The target is a bacterial protein containing a PepSY domain. Its binding site runs across short helices, their connecting loops and a neighbouring strand, and mixes nonpolar side chains with acidic and basic ones.

Target sequence: MRSMHNVKERIMSLLKISRLFAITSLGLVSAAAFADPTCTIEPESSWIPFEQAQQQVEDMGYKIKVFKITKTSCYELYGHDQEGKRVEIYFNPTNMEKVKEEKDG

Starting nanobody (VHH) sequence: EVQLLESGGGEVQPGGSLRLSCAASGFTVSSTSMSWYRQAPGKQREWVSVIIPSGRTFYAESVKGRFTISRDNAKNTLYLQMSSLRAEDTAVYYCAKQRRDGEGVSYYWGQGTLVTVKP

In silico complex, binder last:
């Protein structure tokens, strides 16, 4: 059947396109699996130093429970705000701007 | 083989000036954050100033406008120019190199140099 031959070639072509899109879809899923934001592309050598960043967070009024460097180039705070609410905040270490914030009510 | 050797401490009158030096070896001072800390008798060591590789500088509030951190990359040396010195600036001053330590940092320390501001 003439249509059987054309279907087979169309399926082969769609599979090649699907492989490219599947790689792209897997890439998106992999990016989502990291969960943490990327805060900067700047090297650690350009960051506000860790203890200075920690002091700035305290000066903003947060009580620090954990302060750490993430694998995604952030300073991450777990702690409490001035109202005593639990917060998790990711800061850009070059300027201490908040990149992501989660706060309990 | 990181080594830090401070010098330039001494006795000075209030309002006077001193320049501290920190000769570094085993690394390039411009490649990392370099800090000054100080420790007064009976007190905890406290941060004074830092310069990062880009050349940006930061100061503790108690020394802003009176102290200037700088470096000479050709001499691989860190400096602290201290002016308008006060009795409360009396301390052992330490040069420090930051290093990554897991999810935080730690420091290499020099031996310190004593600054005494006469009352």
């Amino acid at each position: 059947m003439r249509s059987m031959h054309n279907v087979k070639e169309r399926i082969m072509s769609l599979l090649k396109i699907s492989r490219l899109f599947a790689i792209t879809s897997l890439g998106l899923v992999s990016a989502a699996a990291f969960a943490d934001p990327t805060c900067t592309i700047e090297p650690e050598s350009s960051w506000i130093p860790f203890e200075q960043a920690q002091q700035q967070v305290e000066d903003m009024g947060y009580k620090i429970k954990v302060f750490k460097i993430t694998k995604t180039s952030c300073y991450e705070l777990y702690g409490h705000d001035q109202e005593g609410k639990r917060v998790e905040i990711y800061f850009n270490p070059t300027n201490m701007e908040k990149v992501k914030e989660e706060k309990d009510g | 083989e990181v080594q830090l050797l401070e010098s330039g401490g001494g006795e000075v009158q209030p309002g006077g000036s001193l320049r501290l030096s920190c000769a570094a070896s085993g690394f390039t001072v411009s490649s990392t954050s370099m800090s000054w800390y100080r420790q007064a008798p009976g007190k905890q060591r406290e941060w004074v100033s830092v310069i990062i590789p880009s050349g940006r500088t930061f100061y503790a509030e108690s020394v802003k406008g009176r102290f200037t951190i700088s470096r000479d990359n050709a001499k691989n040396t860190l400096y602290l120019q201290m002016s308008s010195l006060r009795a409360e600036d009396t301390a052992v001053y330490y040069c420090a190199k930051q290093r990554r330590d897991g999810e935080g940092v730690s420091y290499y320390w020099g031996q310190g140099t004593l600054v005494t501001v006469k009352p």

All structures and changes in affinity described here were predicted by computation, and none was measured. Residues are numbered sequentially along each chain, without an antibody numbering scheme.

In the starting design, the binder's CDR3 formed salt bridges from R100 to target E44 and from E103 to target K68, while its V105 and Y107 rested on target F50 and E51. CDR2 covered the region around target P49, and framework residues Y37 and W47 reached target E51 and Q52. Each design was made from the best one so far, called the current lead, and compared with it.

## Design 1: Q98K and E103D

With the CDR3 replacements Q98K and E103D, predicted affinity rose sharply over the start. K98 only brushed target E44, F50 and E51, but it put a positive charge near two acids, a plausible benefit. The shorter D103 kept the backbone hydrogen bond to target I69 and lost the salt bridge to K68.

The binder also shifted, bringing its W47 against target E51 and Q55 and its V105 against target I69, while its Y37 and I52 lost contacts. This comparison alone could not apportion the gain. The design became the current lead.

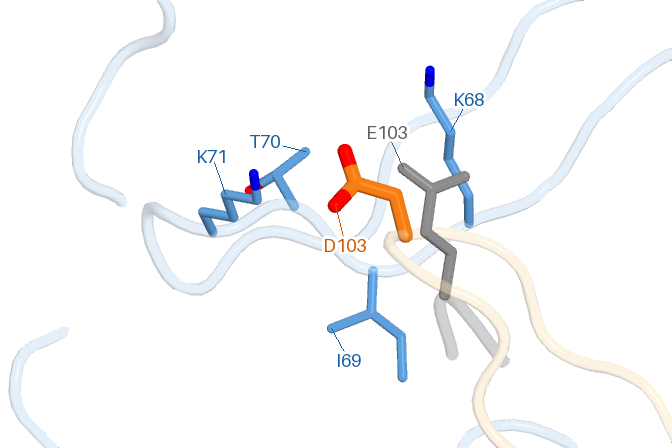
E103D beside target K68, I69, T70 and K71, with the old side chain gray, the new one orange and target residues blue. These views use one predicted model apiece and draw its polar contacts as dashes; some don't hold up in repeat predictions, and the text doesn't count them.

## Design 2: F58D and D103S

Combining F58D in CDR2 with D103S made predicted affinity fall steeply. In the current lead, F58 lay against target P49 and Q52, and D103 against target K68 and I69. The variant could not be placed reliably, so its new contacts were unknown.

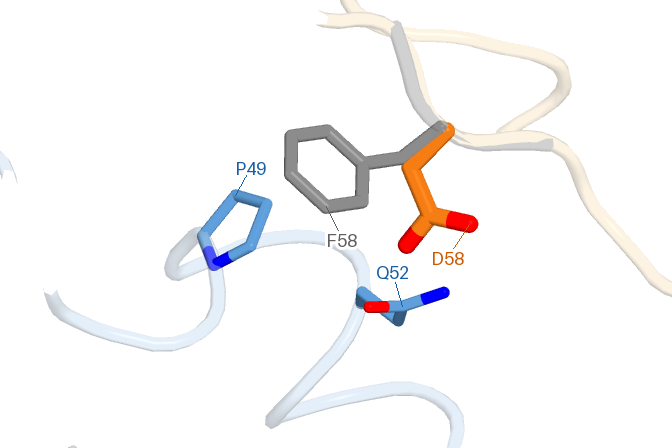
F58D near target P49 and Q52, with the variant laid onto the current lead's pose.

## Design 3: K98L

Predicted affinity fell with the single replacement K98L. Leucine settled against target F50, which lysine had only grazed, and binder I52 regained contact with target P49. The added nonpolar contact was not enough, suggesting that a positive charge near target E44 and E51 was worth more.

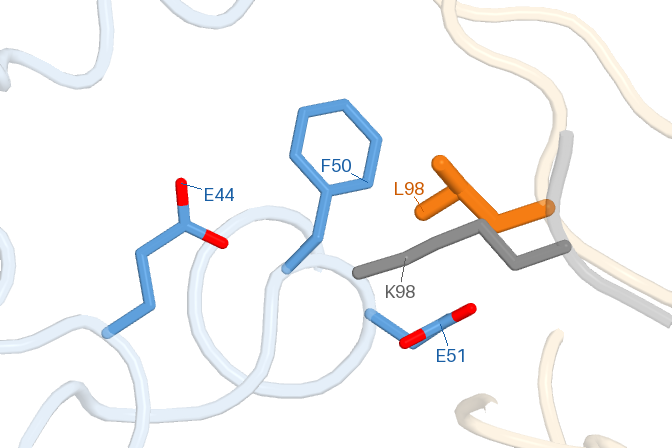
K98L among target E44, F50 and E51.

## Design 4: K98N and G104D

K98N and G104D, both in CDR3, together lowered predicted affinity. N98 gained a hydrogen bond to target E51, while D104, like the glycine before it, hardly reached target K68. The pair made the loop more negative, which may have suited the nearby target acids poorly.

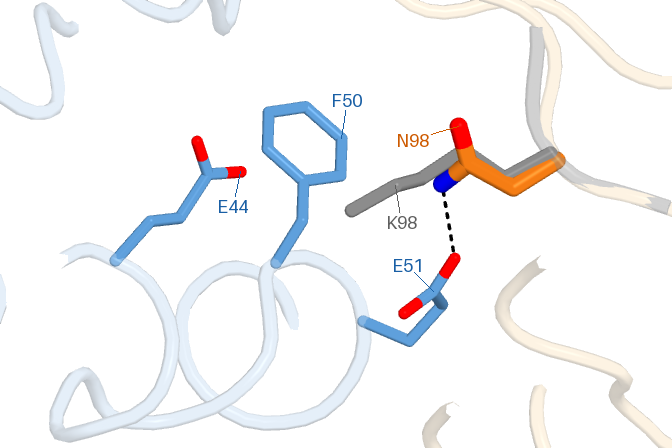
K98N beside target E44, F50 and E51.

## Design 5: D103E and V105L

The CDR3 pair D103E and V105L brought a large fall in predicted affinity. No dependable binding arrangement emerged. D103 had lain along target K68 and I69, and V105 against target F50 and I69. Leucine may have fitted that patch less well than the compact valine, though the pairing left the cause open.

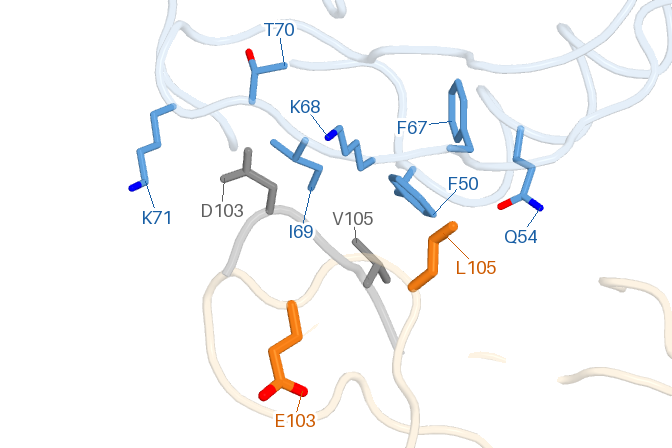
D103E and V105L overlaid on the current lead's pose, near target F50, K68, I69 and K71.

## Design 6: F58L and Y107I

Predicted affinity dropped far below that of the current lead with F58L and Y107I. Two aromatic rings were removed, one from target P49 and Q52 and the other from target E51. Isoleucine cannot supply the side-chain hydrogen bond that tyrosine offers an acid like E51, a possible cost, but the new complex was too uncertain to interpret.

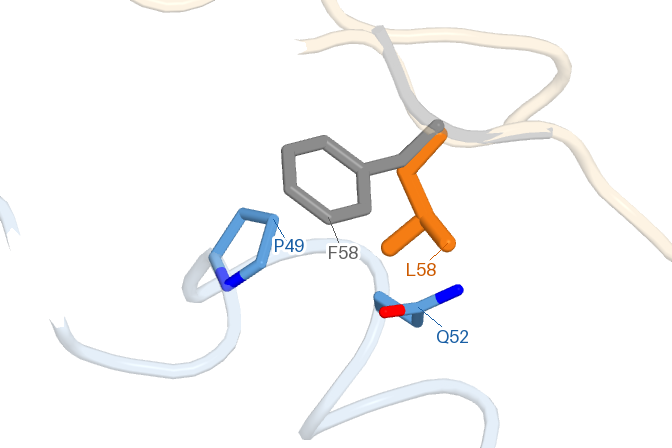
F58L by target P49 and Q52, superimposed on the current lead's pose.

## Design 7: I52T and R100K

When I52T in CDR2 accompanied R100K in CDR3, predicted affinity fell heavily. R100 had formed a salt bridge with target E44 and leaned on I69, whereas I52 had only skimmed target S45 and P49. Neither new residue held a consistent contact. Binder D103 also lost its contact with target K68, although binder R56 gained a hydrogen bond to the backbone of target S45. Since lysine kept the charge, arginine's reach and broad guanidinium group may have mattered.

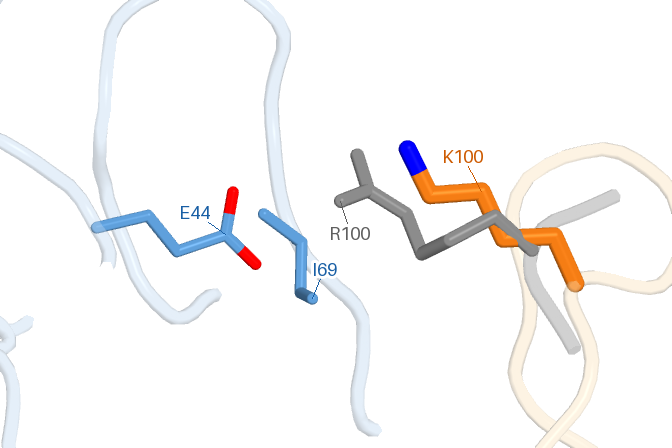
R100K next to target E44 and I69.

## Design 8: G104K and V105T

The adjacent replacements G104K and V105T sent predicted affinity sharply down. The binder's placement became uncertain. Lysine at 104 could have been repelled by target K68, and threonine would have brought a hydroxyl to the nonpolar patch of target F50 and I69, but both explanations were inferences.

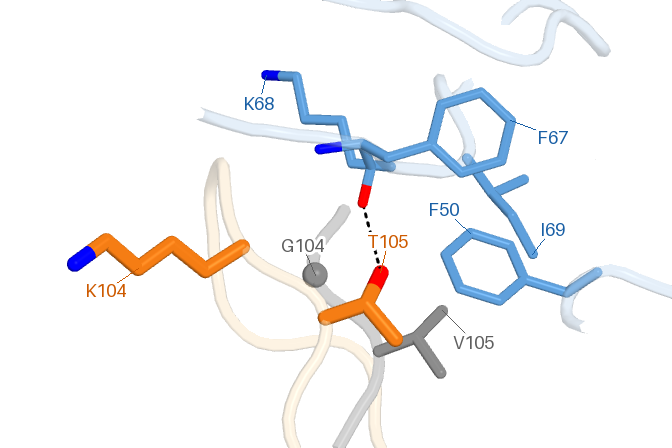
G104K and V105T with target F50, F67, K68 and I69.

## Design 9: V105Y

V105Y alone caused a large fall in predicted affinity. Tyrosine still touched target F50 and I69 and added a hydrogen bond to E44. Elsewhere, binder Y37 and P53 gained contacts, but binder W47 no longer rested on target Q55, nor Y107 on target E51. The bulky ring apparently fitted only by disturbing the rest of the interface.

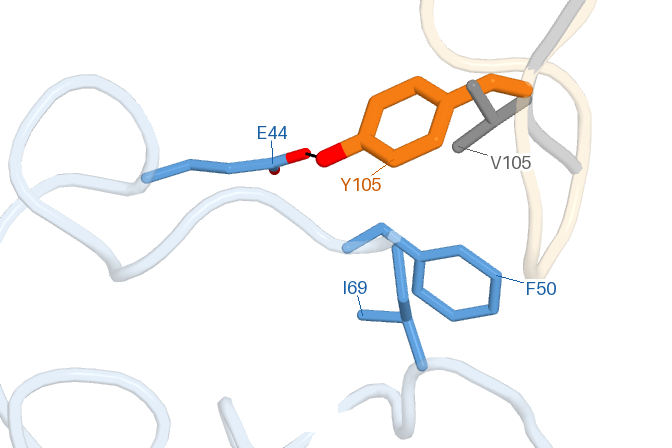
V105Y near target E44, F50 and I69, with the old binder laid onto the new pose.

## Design 10: D103E

Predicted affinity rose with D103E on its own. One methylene longer than aspartate, glutamate kept the backbone hydrogen bond to target I69, formed a salt bridge with K68, touched T70 and hydrogen-bonded to the backbone of K71. That reach seemed to outweigh its closeness to the target acids D36 and E76.

This design became the current lead. It differed from the start only by Q98K, which showed that replacement to be favorable by itself. It also pointed to V105L as the liability in design 5.

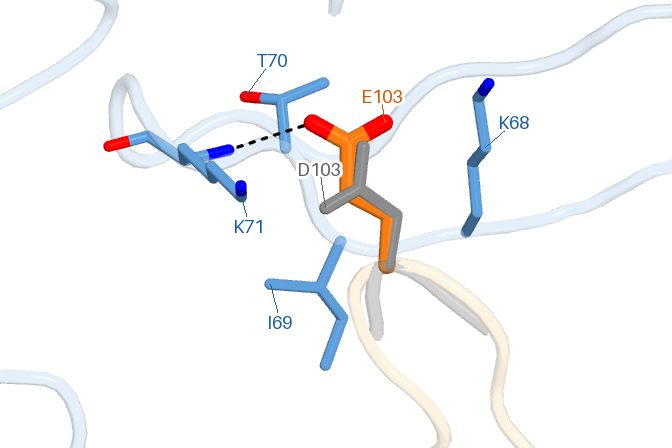
D103E along target K68, I69, T70 and K71.

## Design 11: F58L and G104Q

F58L with G104Q lowered predicted affinity greatly. The replacements removed the ring lying on target P49 and Q52 and added a side chain where glycine had just reached target K68. Without a trustworthy model of the complex, contacts could not explain the fall.

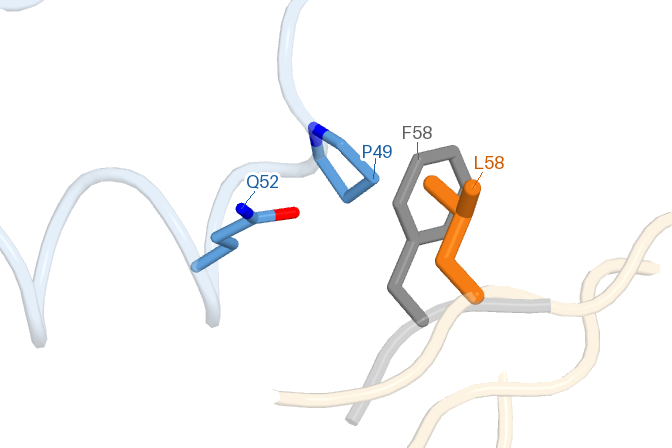
F58L beside target P49 and Q52.

## Design 12: F58N and E103N

Two asparagines, F58N and E103N, produced a steep fall in predicted affinity. The binding mode was unresolved. Being short and neutral, N103 could not have reproduced the salt bridge to target K68, and the change opposite target P49 and Q52 may also have contributed.

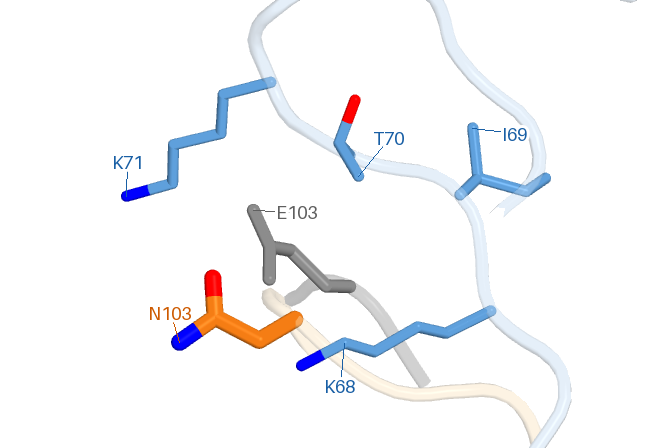
E103N overlaid on the current lead's pose, beside target K68, I69, T70 and K71.

## Design 13: F58S and G104Y

With F58S and G104Y, predicted affinity rose. S58 gave up the contact with target P49 but stayed against Q52 and hydrogen-bonded to it. Y104 lay on target V66 and K68, whose nonpolar carbons offer a ring a surface that glycine cannot cover. Binder R56 gained hydrogen bonds to the backbone of target S45 and W47, and binder E103 was no longer close to target D36 and E76.

Either replacement, or both, could have driven the gain. Both were carried forward in the current lead.

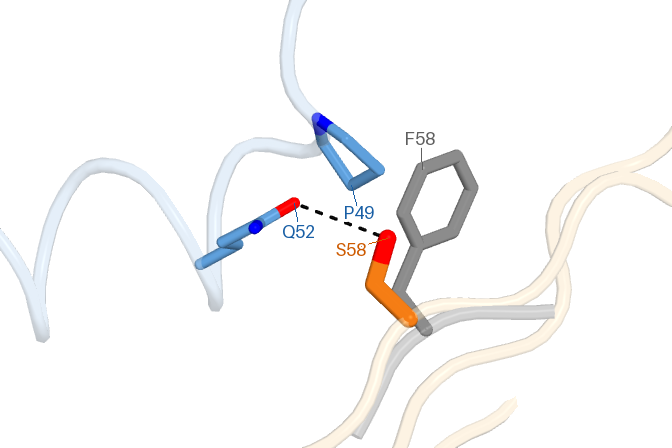
F58S next to target P49 and Q52.

## Design 14: S35H and R56T

Predicted affinity fell a long way after S35H in CDR1 and R56T in CDR2. No reliable complex was obtained. Threonine was probably too short to reach the backbone of target S45 and W47 as R56 had, and histidine may have crowded the spot where S35 grazed target E51.

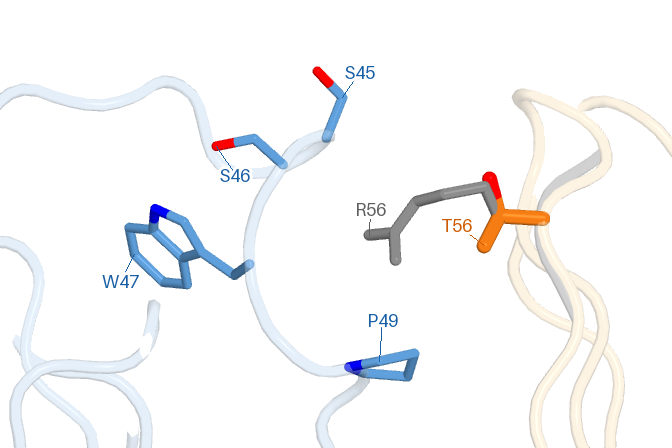
R56T superimposed on the current lead's pose, near target S45, S46, W47 and P49.

## Design 15: V50Y and Y107L

V50Y in CDR2, together with Y107L, cut predicted affinity severely. V50 had touched target P49, and Y107 had hydrogen-bonded to target E51. Excess bulk at the first position and a missing hydroxyl at the second were both plausible costs, though the variant's geometry remained doubtful.

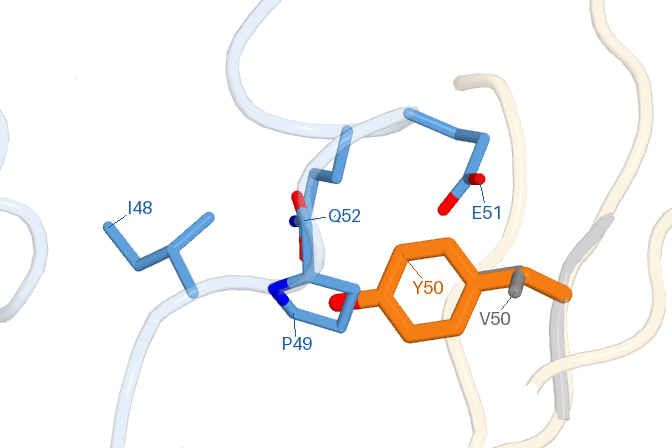
V50Y laid onto the current lead's pose, among target I48, P49, E51 and Q52.

## Design 16: S35D and S58V

Replacing two serines, through S35D and S58V, led to a large drop in predicted affinity. The binder found no convincing position. Aspartate would have put a negative charge near target E51, and valine lacked serine's hydroxyl for bonding to target Q52, so either might have been responsible.

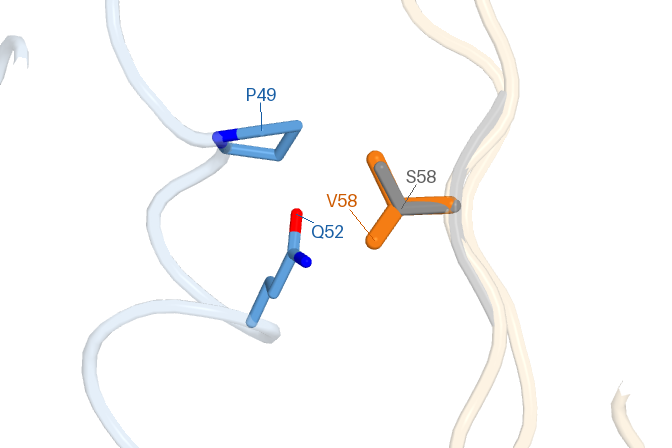
S58V by target P49 and Q52, overlaid on the current lead's pose.

## Design 17: K98L and V105S

Predicted affinity fell with K98L and V105S. Both new residues touched target F50, but position 98 lost its charge and position 105 its contact with target I69. Binder Y107 traded its hydrogen bond to target E51 for one to Q54, and binder S35 and W47 gained bonds to target E51 and Q55. These extra hydrogen bonds apparently did not repay the losses.

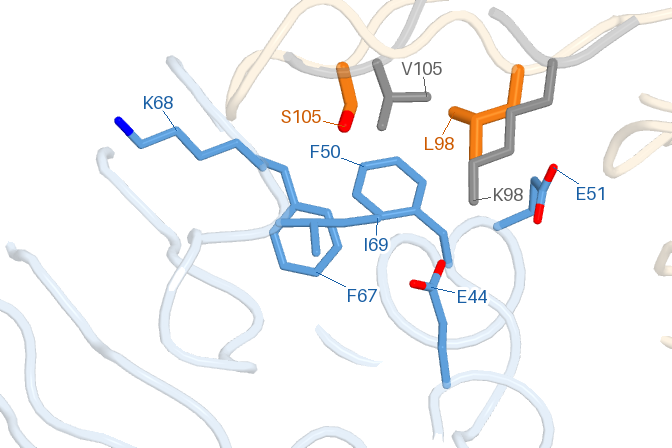
K98L and V105S with target E44, F50, E51 and I69.

## Design 18: V50I and V105L

V50I and V105L each added just one carbon, yet predicted affinity fell sharply. The valines had rested on target P49 and on target F50 and I69, respectively. The variant had no well-defined placement, but the result agreed with the earlier sign that leucine suited position 105 poorly.

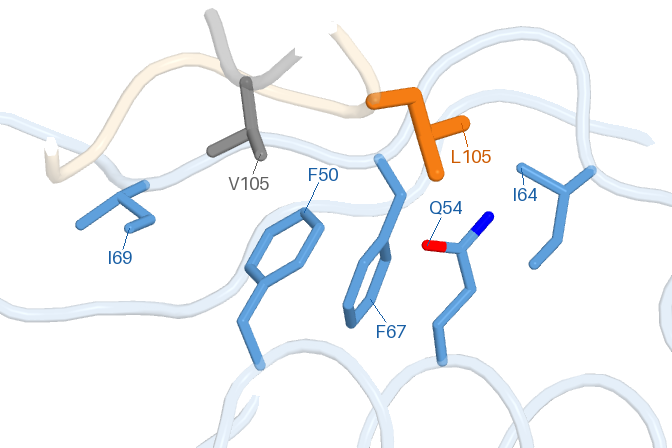
V105L laid onto the current lead's pose, near target F50, F67 and I69.

## Design 19: S58F and V105L

The pair S58F and V105L gave a steep fall in predicted affinity. F58 touched target P49 in place of serine's hydrogen bond to Q52, and binder R56 lost its bonds to the backbone of target S45 and W47. Those bonds had appeared when serine came in, hinting that a small residue at 58 helped R56 settle. L105 still met target F50 and I69, so its contacts did not reveal its share of the loss.

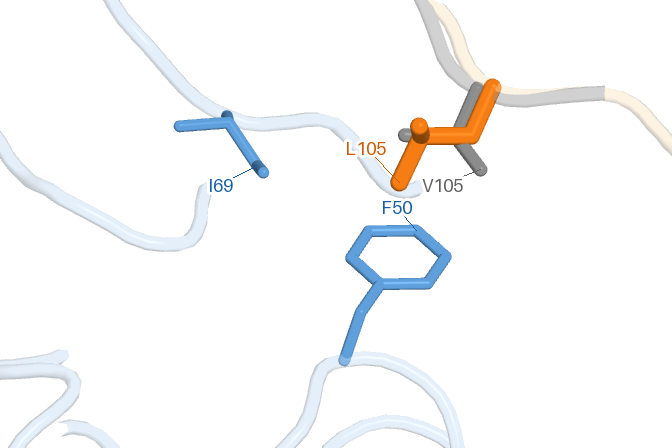
V105L against target F50 and I69.

## What the predictions favor

Design 13 was the best overall, with predicted affinity far above the start and a confidently modelled interface. It differed from the start by F58S, Q98K and G104Y.

Final sequence: EVQLLESGGGEVQPGGSLRLSCAASGFTVSSTSMSWYRQAPGKQREWVSVIIPSGRTSYAESVKGRFTISRDNAKNTLYLQMSSLRAEDTAVYYCAKKRRDGEYVSYYWGQGTLVTVKP

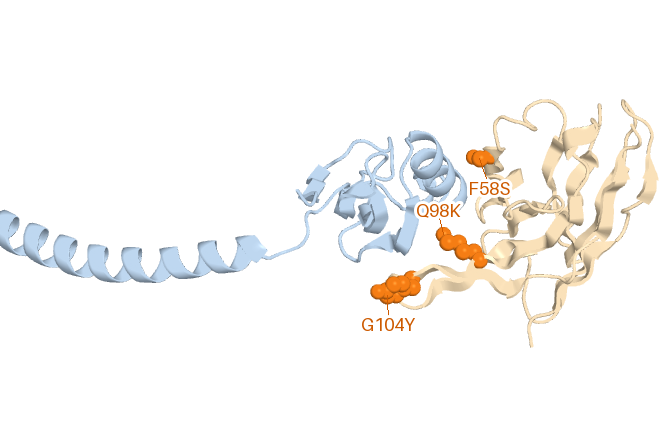
The whole final complex, with the target pale blue, the binder pale orange and the side chains that differ from the start as orange spheres.

The predictions favor a CDR3 that matches the target's charges on either side of a small nonpolar patch. That means lysine at binder position 98 near target E44 and E51, arginine at 100 paired with target E44, and glutamate at 103, long enough to reach target K68 and K71. A compact valine at 105 covers target F50 and I69, and tyrosine at 107 bonds to target E51.

Tyrosine at 104, on target V66 and K68, and serine at 58, bonded to target Q52, are favored as a pair. The binder completes the interface with R56 reaching the target backbone, the nonpolar V50 and I52 on target P49, and framework W47 against target E51, Q52 and Q55.

The clearest things to avoid are leucine or tyrosine at 105, loss of the positive charge at 98 and a shorter acid at 103. Replacing binder S35, V50, I52, R56, R100 or Y107 also accompanied large falls in predicted affinity, although each was changed only alongside another residue.